# Changes to a nanobody against a histidine phosphatase family protein

The target is a histidine phosphatase family protein from Bacteroidota: MKELYLIRHGETDLNKKGIVQGRGVNSSLNETGRRQAAQFHEQYKEAGFEKIYISSLLRTYESIEPFVQMDIPVERFAELDEISWGRHEGQVSGNSYREFHDLIKAWKQGQVSNRISGGESPLEVQERLQIFLKHLDQTEEKKVLICSHGRSMRILLCTLFNRTLQEMDAYPHHNLCLYVVRWDGHDARMIRENDLSHLHA

The starting nanobody, numbered sequentially rather than by an antibody scheme, is: QVQLQESGGGLVQAGGSLRLSCAASGSLFSLYNFGWYRQAPGKEREFVAAIASGGITYYADSVKGRFTISRDNAKNTVYLQMNSLKPEDTAVYYCAVGTDGVFDTDYWGQGTQVTVSS

All structures and effects on binding here are computed predictions, not measurements.

## V102→I

Is V102→I likely to harm binding? No, it is predicted to be neutral. In the binder's CDR3 loop, V102 rests against target G18 and V92 and shares a backbone hydrogen bond with G18. Isoleucine, one carbon larger and similarly branched, preserves all of this, although binder D106 loses a backbone hydrogen bond to target K108. The starting design remains the parent, the best design so far, on which the next mutant is built.

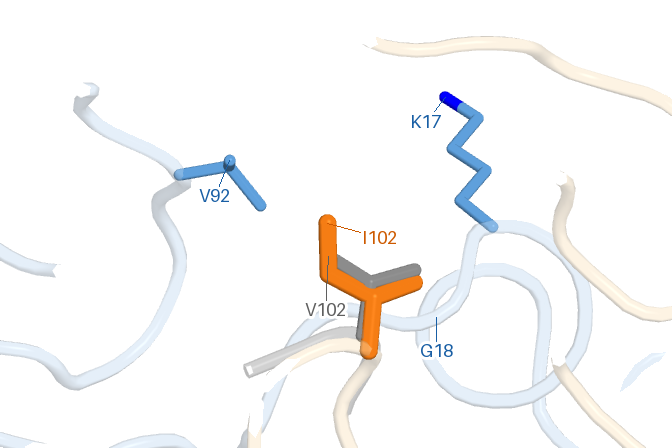
V102→I beside target K17, G18 and V92, with the old side chain gray, the new one orange and target residues blue. The close-ups each come from a single predicted structure, whose polar contacts are dashed; a bond that most other predictions lack is treated as absent in the text.

## G54→E

Does the G54→E mutant hold onto the target as well as the parent? No, it is predicted to hold far less well. In CDR2, G54 makes a backbone-to-backbone hydrogen bond with target K16. Glutamate might seem a good partner for lysine, but the mutant cannot be placed reliably on the target, so its contacts are unknown. The loop may depend on glycine's small size or unusual backbone freedom.

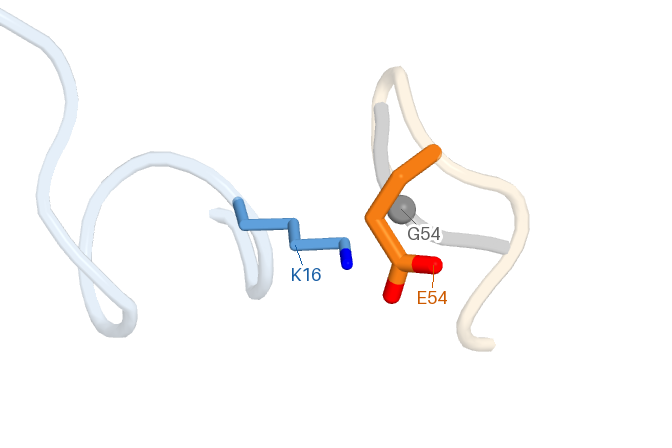
G54→E with target K16.

## N33→D + G101→A

Does N33→D + G101→A make a better or a worse binder? A far worse one, by prediction. Binder residue 33, in CDR1, only grazes target N15 and G18 in either form. In CDR3, G101 brushes target G18, I19 and V20, whereas alanine lies against target Y97. The binder shifts, gaining other contacts with Y97, while its V102 loses both packing and the backbone bond with target G18. The added methyl may displace the loop, but the new charge could also contribute.

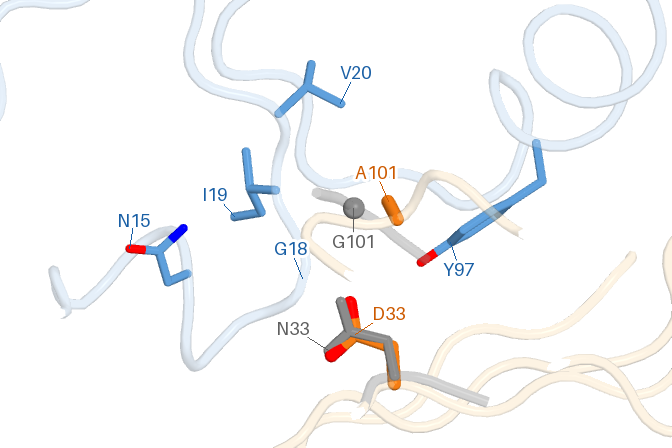
N33→D + G101→A with target N15, G18, I19, V20 and Y97.

## A52→S + I56→V

True or false: relative to the parent, A52→S + I56→V would favor binding? True, according to the prediction. Both CDR2 positions lean on target K17 before and after, and serine adds a hydrogen bond to the backbone of target K16. A hydroxyl supplies a polar partner with little extra bulk, which plausibly explains the gain, though the smaller valine may also help. Both changes are carried forward in the new parent.

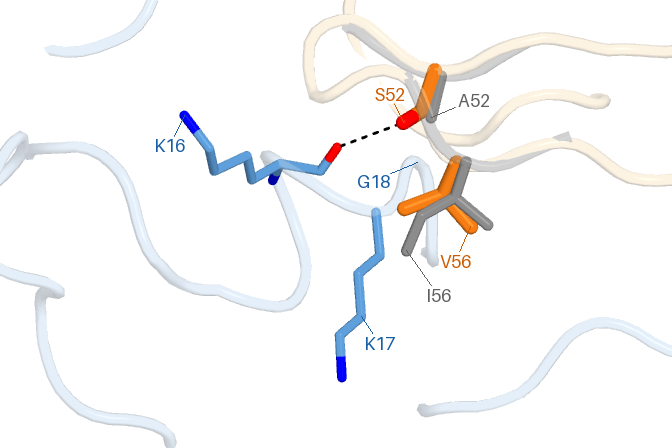
A52→S + I56→V with target K16, K17 and G18.

## S53→K

Would S53→K tighten or loosen the grip on the target? It is predicted to tighten it. In CDR2, S53 scarcely reaches target N15 and K16. Lysine lies against both and against target E11, forming a salt bridge with E11 and a hydrogen bond to target N175. Its long chain seems to carry a positive charge to partners beyond serine's reach. This mutant becomes the parent.

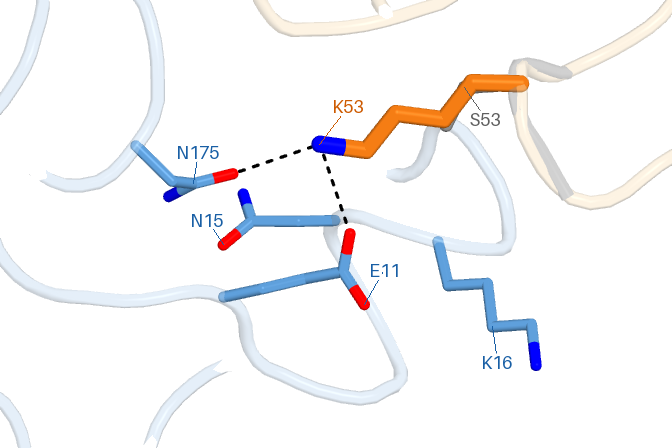
S53→K with target E11, N15, K16 and N175.

## D106→E

Is D106→E likely to be harmful? No, predicted binding stays about the same. In CDR3, D106 forms a salt bridge with target R154 but sits close to the like charge of target D169. The longer glutamate retains both features, and adds packing against D169 and a backbone hydrogen bond to target K108. The unchanged balance of charges may matter more than these additions. The parent keeps D106.

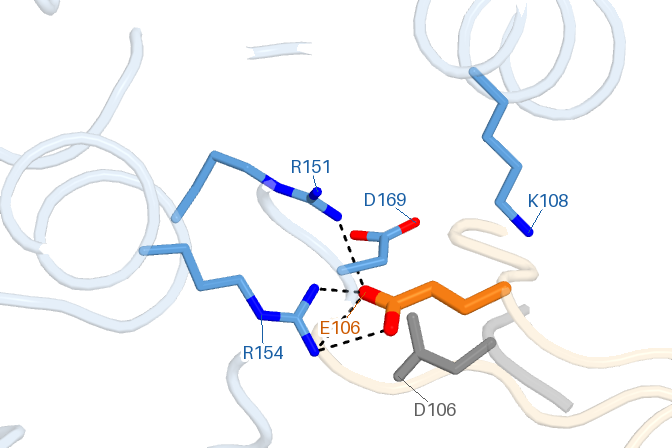
D106→E with target K108, R151, R154 and D169.

## L31→F

Does the L31→F mutant hold on as well as before? No, its modelled hold is weaker. In CDR1, L31 sits against target H174, and phenylalanine keeps that contact while also reaching target L196. The contacts do not explain the decline, although a rigid ring may fit less comfortably than leucine.

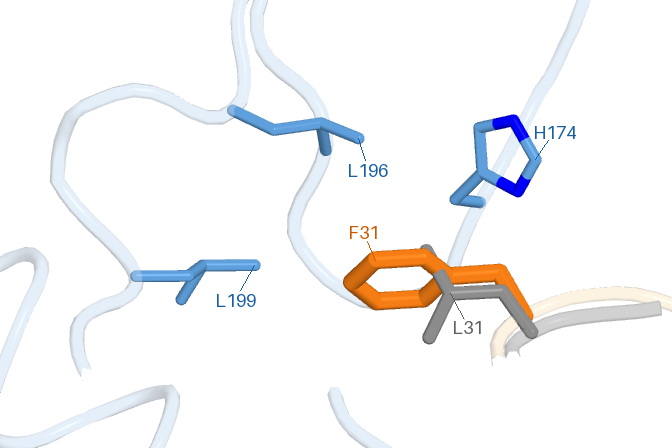
L31→F with target H174, L196 and L199.

## D100→N + F103→S

Would you expect a better or a worse binder from D100→N + F103→S? A much worse one is predicted. In CDR3, D100 forms a salt bridge with target R8, near the like charge of target E82. Neutral asparagine avoids that repulsion and touches target H173, but offers R8 only a hydrogen bond. Binder F103 lies against target V92, Y97 and F100, while serine keeps just the last two. Losing an ion pair and a broad nonpolar surface probably outweighs the contacts gained elsewhere, but the two costs cannot be separated.

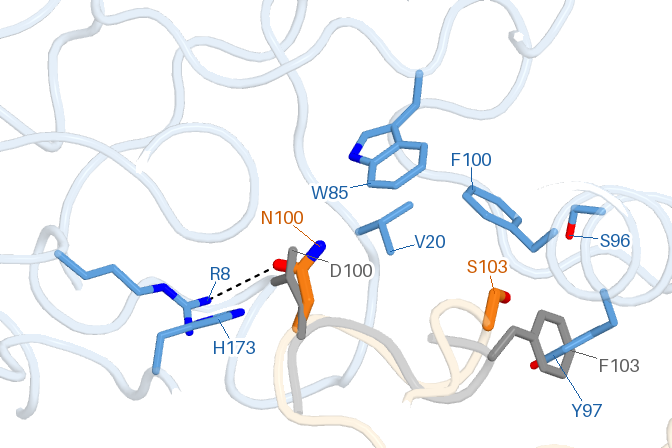
D100→N + F103→S with target residues including R8, Y97, F100 and H173.

## T105→E

True or false: T105→E would favor binding? False; it is predicted to disfavor it. In CDR3, T105 only skims target K108, whereas glutamate meets target H101 and hydrogen bonds to it. Other contacts appear too, but binder V102 loses its backbone bond to target G18, and binder Y37 leaves target Y97. The new interaction may come at the expense of the existing fit.

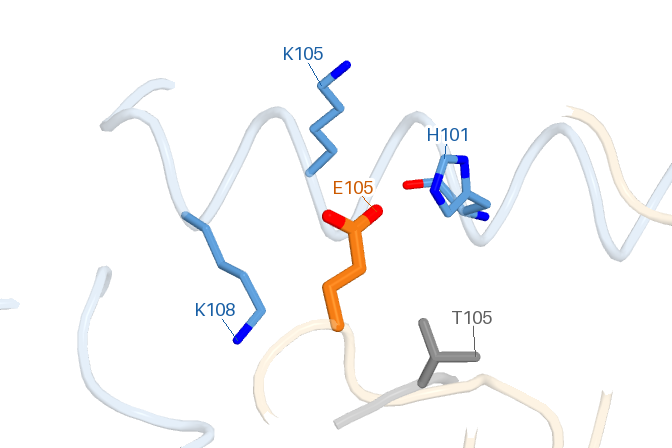
T105→E with target H101, K105 and K108, the old binder laid onto the new pose.

## F103→R

Would F103→R tighten or loosen the grip? Neither, the prediction suggests. Arginine keeps phenylalanine's contacts with target V92, Y97 and F100, and adds hydrogen bonds to target S96 and the backbones of target H88 and Q91. Its long stem and flat tip apparently stand in for the ring, while the new bonds may only repay the cost of partly burying a charge. The parent retains F103.

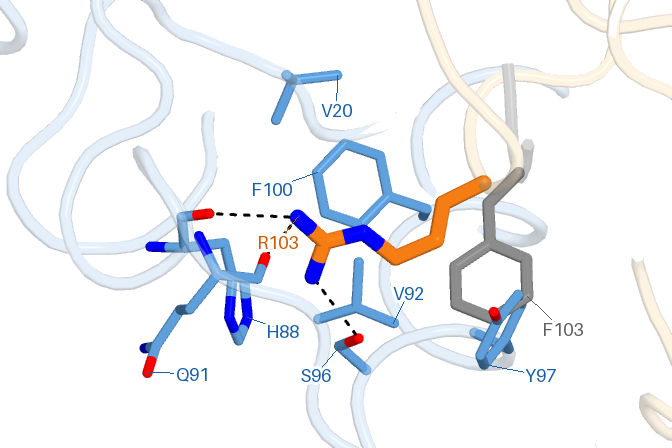
F103→R with target residues including H88, Q91, V92, S96, Y97 and F100.

## K53→T

Is K53→T likely to harm binding? Yes, it is predicted to. Threonine makes only faint contact with target N15 and K16, giving up lysine's salt bridge to target E11 and hydrogen bond to target N175. Like serine, it appears too short for this site. Binder D100 also switches its salt bridge from target R8 to R151.

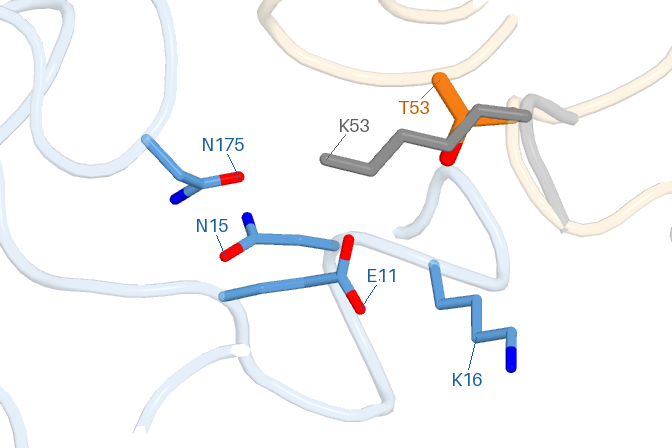
K53→T with target E11, N15, K16 and N175.

## K53→Q

Does the K53→Q mutant hold on as well as the parent? No, it is expected to hold less well. Glutamine is long enough to lie against target N15 and K16 and to hydrogen bond with target E11 and N175, but it cannot form lysine's salt bridge. This suggests that charge matters as well as reach, although binder D100 again trades target R8 for R151.

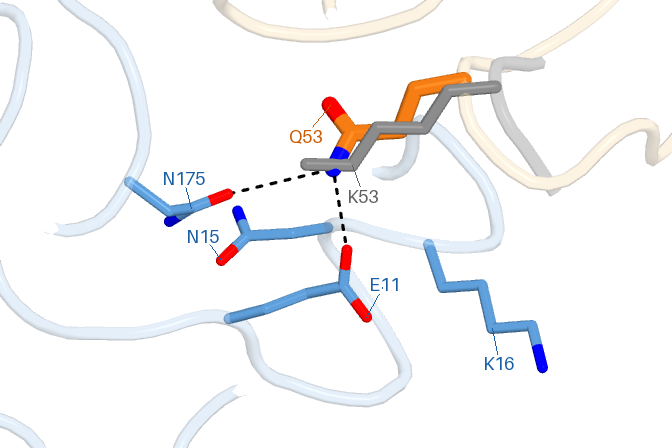
K53→Q with target E11, N15, K16 and N175.

## S52→R + G101→F

Does S52→R + G101→F give a better or a worse binder? The computed result is far worse. In the parent, S52 tucks against target K17 and bonds to the backbone of target K16, while binder G101 lightly touches target G18 and V20. No trustworthy arrangement of the mutant complex emerges. Both changes put bulky side chains in place of tiny residues, so crowding at either site is plausible.

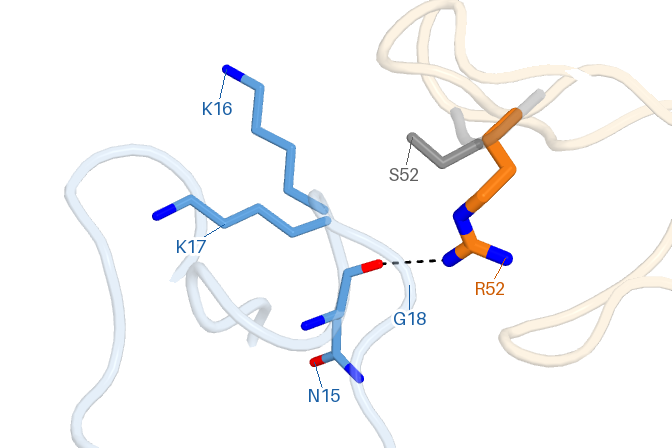
S52→R with target N15, K16, K17 and G18.

## G54→W + G101→Q

True or false: G54→W + G101→Q would favor binding? False; predicted binding falls sharply. Tryptophan spreads over target E11, N15 and K16 but lacks glycine's backbone bond to K16. Binder residue 101 goes from grazing target G18 and V20 to grazing target W85. As the binder shifts, its S52 also loses its bond to K16, and its L28 and Y37 leave target H174 and Y97, respectively. The outcome fits a need for glycine at binder position 54, though either change could be responsible.

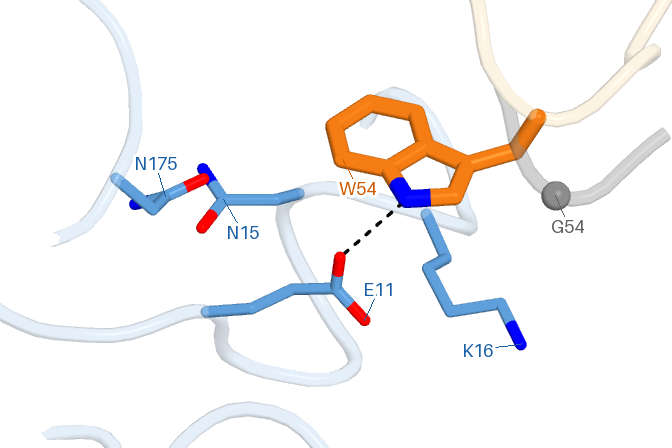
G54→W with target E11, N15, K16 and N175.

## N33→Y + G101→P

Would N33→Y + G101→P tighten or loosen the grip? It is predicted to loosen it greatly. Binder N33 makes only glancing contact with target N15 and G18, as binder G101 does with target G18 and V20. The mutant's placement is too uncertain to assign contacts. Tyrosine adds bulk and proline restricts the backbone, and either could disturb the shape of the loops.

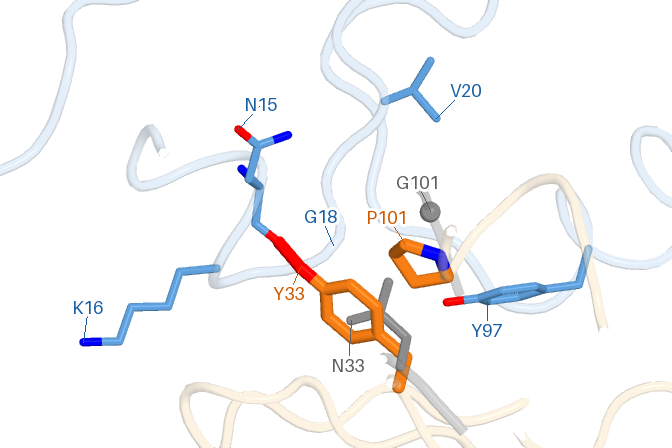
N33→Y + G101→P with target N15, K16, G18, V20 and Y97.

## F103→I

Is F103→I likely to be harmful? Yes, modelled binding is weaker. Isoleucine still meets target Y97 and F100 but loses phenylalanine's contact with target V92, as serine does. Hydrogen bonds gained by binder D106 and Y107 apparently do not compensate. Since arginine is tolerated here, spanning the whole patch seems more important than simply being hydrophobic.

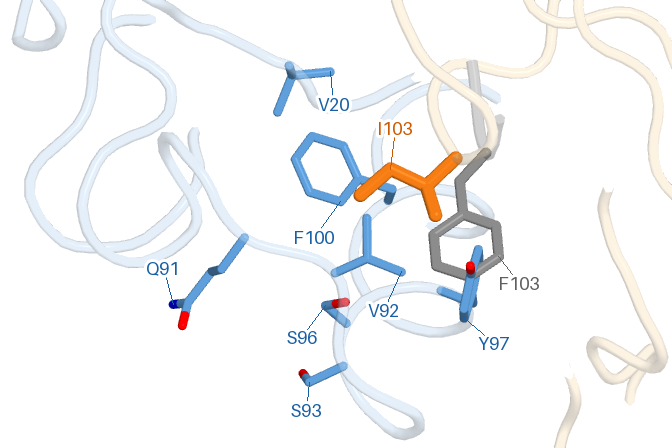
F103→I with target residues including V92, S96, Y97 and F100.

## K53→S + F103→Y

Does the K53→S + F103→Y mutant hold on as well as before? No, its predicted hold is weaker. Tyrosine keeps the ring's contacts with target V92, Y97 and F100, adds target S96, and hydrogen bonds to the backbone of target S93. Serine gives up lysine's links to target E11 and N175. That is the likelier cause, because S53→K alone improves the prediction; tyrosine's own effect remains unknown. The parent is kept.

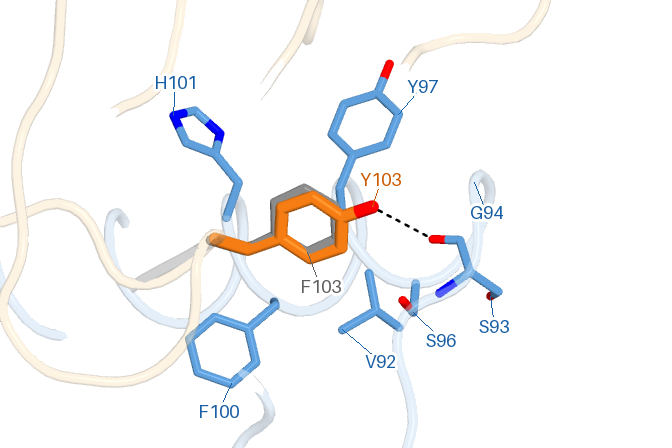
F103→Y with target residues including V92, S93, S96, Y97 and F100.

## A52→S + S53→K + I56→V

Which design comes out best overall? The one carrying A52→S + S53→K + I56→V, all in CDR2. It is predicted to bind far better than the start, and its interface is modelled with confidence.

Its sequence is: QVQLQESGGGLVQAGGSLRLSCAASGSLFSLYNFGWYRQAPGKEREFVAAISKGGVTYYADSVKGRFTISRDNAKNTVYLQMNSLKPEDTAVYYCAVGTDGVFDTDYWGQGTQVTVSS

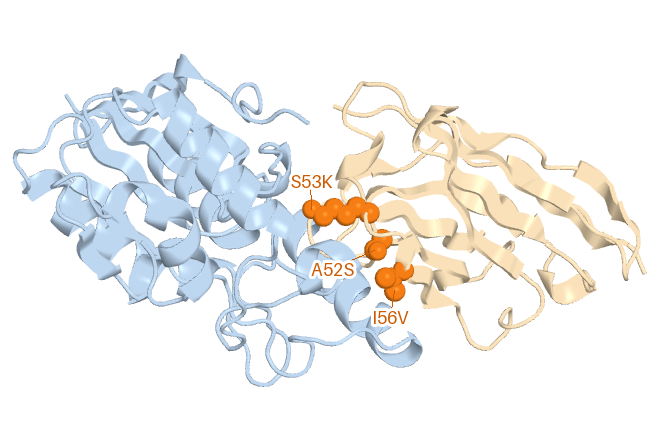
The whole final complex, with the target pale blue, the binder pale orange and the side chains that differ from the start as orange spheres.

## What does this target want from a binder?

The predictions favor a CDR2 that follows the target's backbone at K16 and K17, with a small serine at 52, glycine at 54, and V56 and Y58 alongside. At binder position 53 they favor lysine, long and positive enough to pair with target E11 while reaching target N175.

In CDR3, they favor a large side chain at 103, phenylalanine or arginine, spanning target V92, Y97 and F100. Valine or isoleucine suits binder position 102, whose backbone bonds to target G18. The binder's acidic D100, D104 and D106 meet target R8, R151 and R154, respectively, and glutamate serves equally at 106. Around these, binder L28, L31 and Y32 contact target H174, framework Y37 and F47 contact target Y97, and binder E44 pairs with target R98, though most of these positions are never varied.

The predictions disfavor short or neutral residues at binder position 53, isoleucine at 103, phenylalanine at 31 and glutamate at 105. Every mutant replacing binder G54 or G101 fares far worse, although G101 is never changed alone. Overall, they favor preserving these glycines and the existing backbone bonds over adding bulk for extra contact.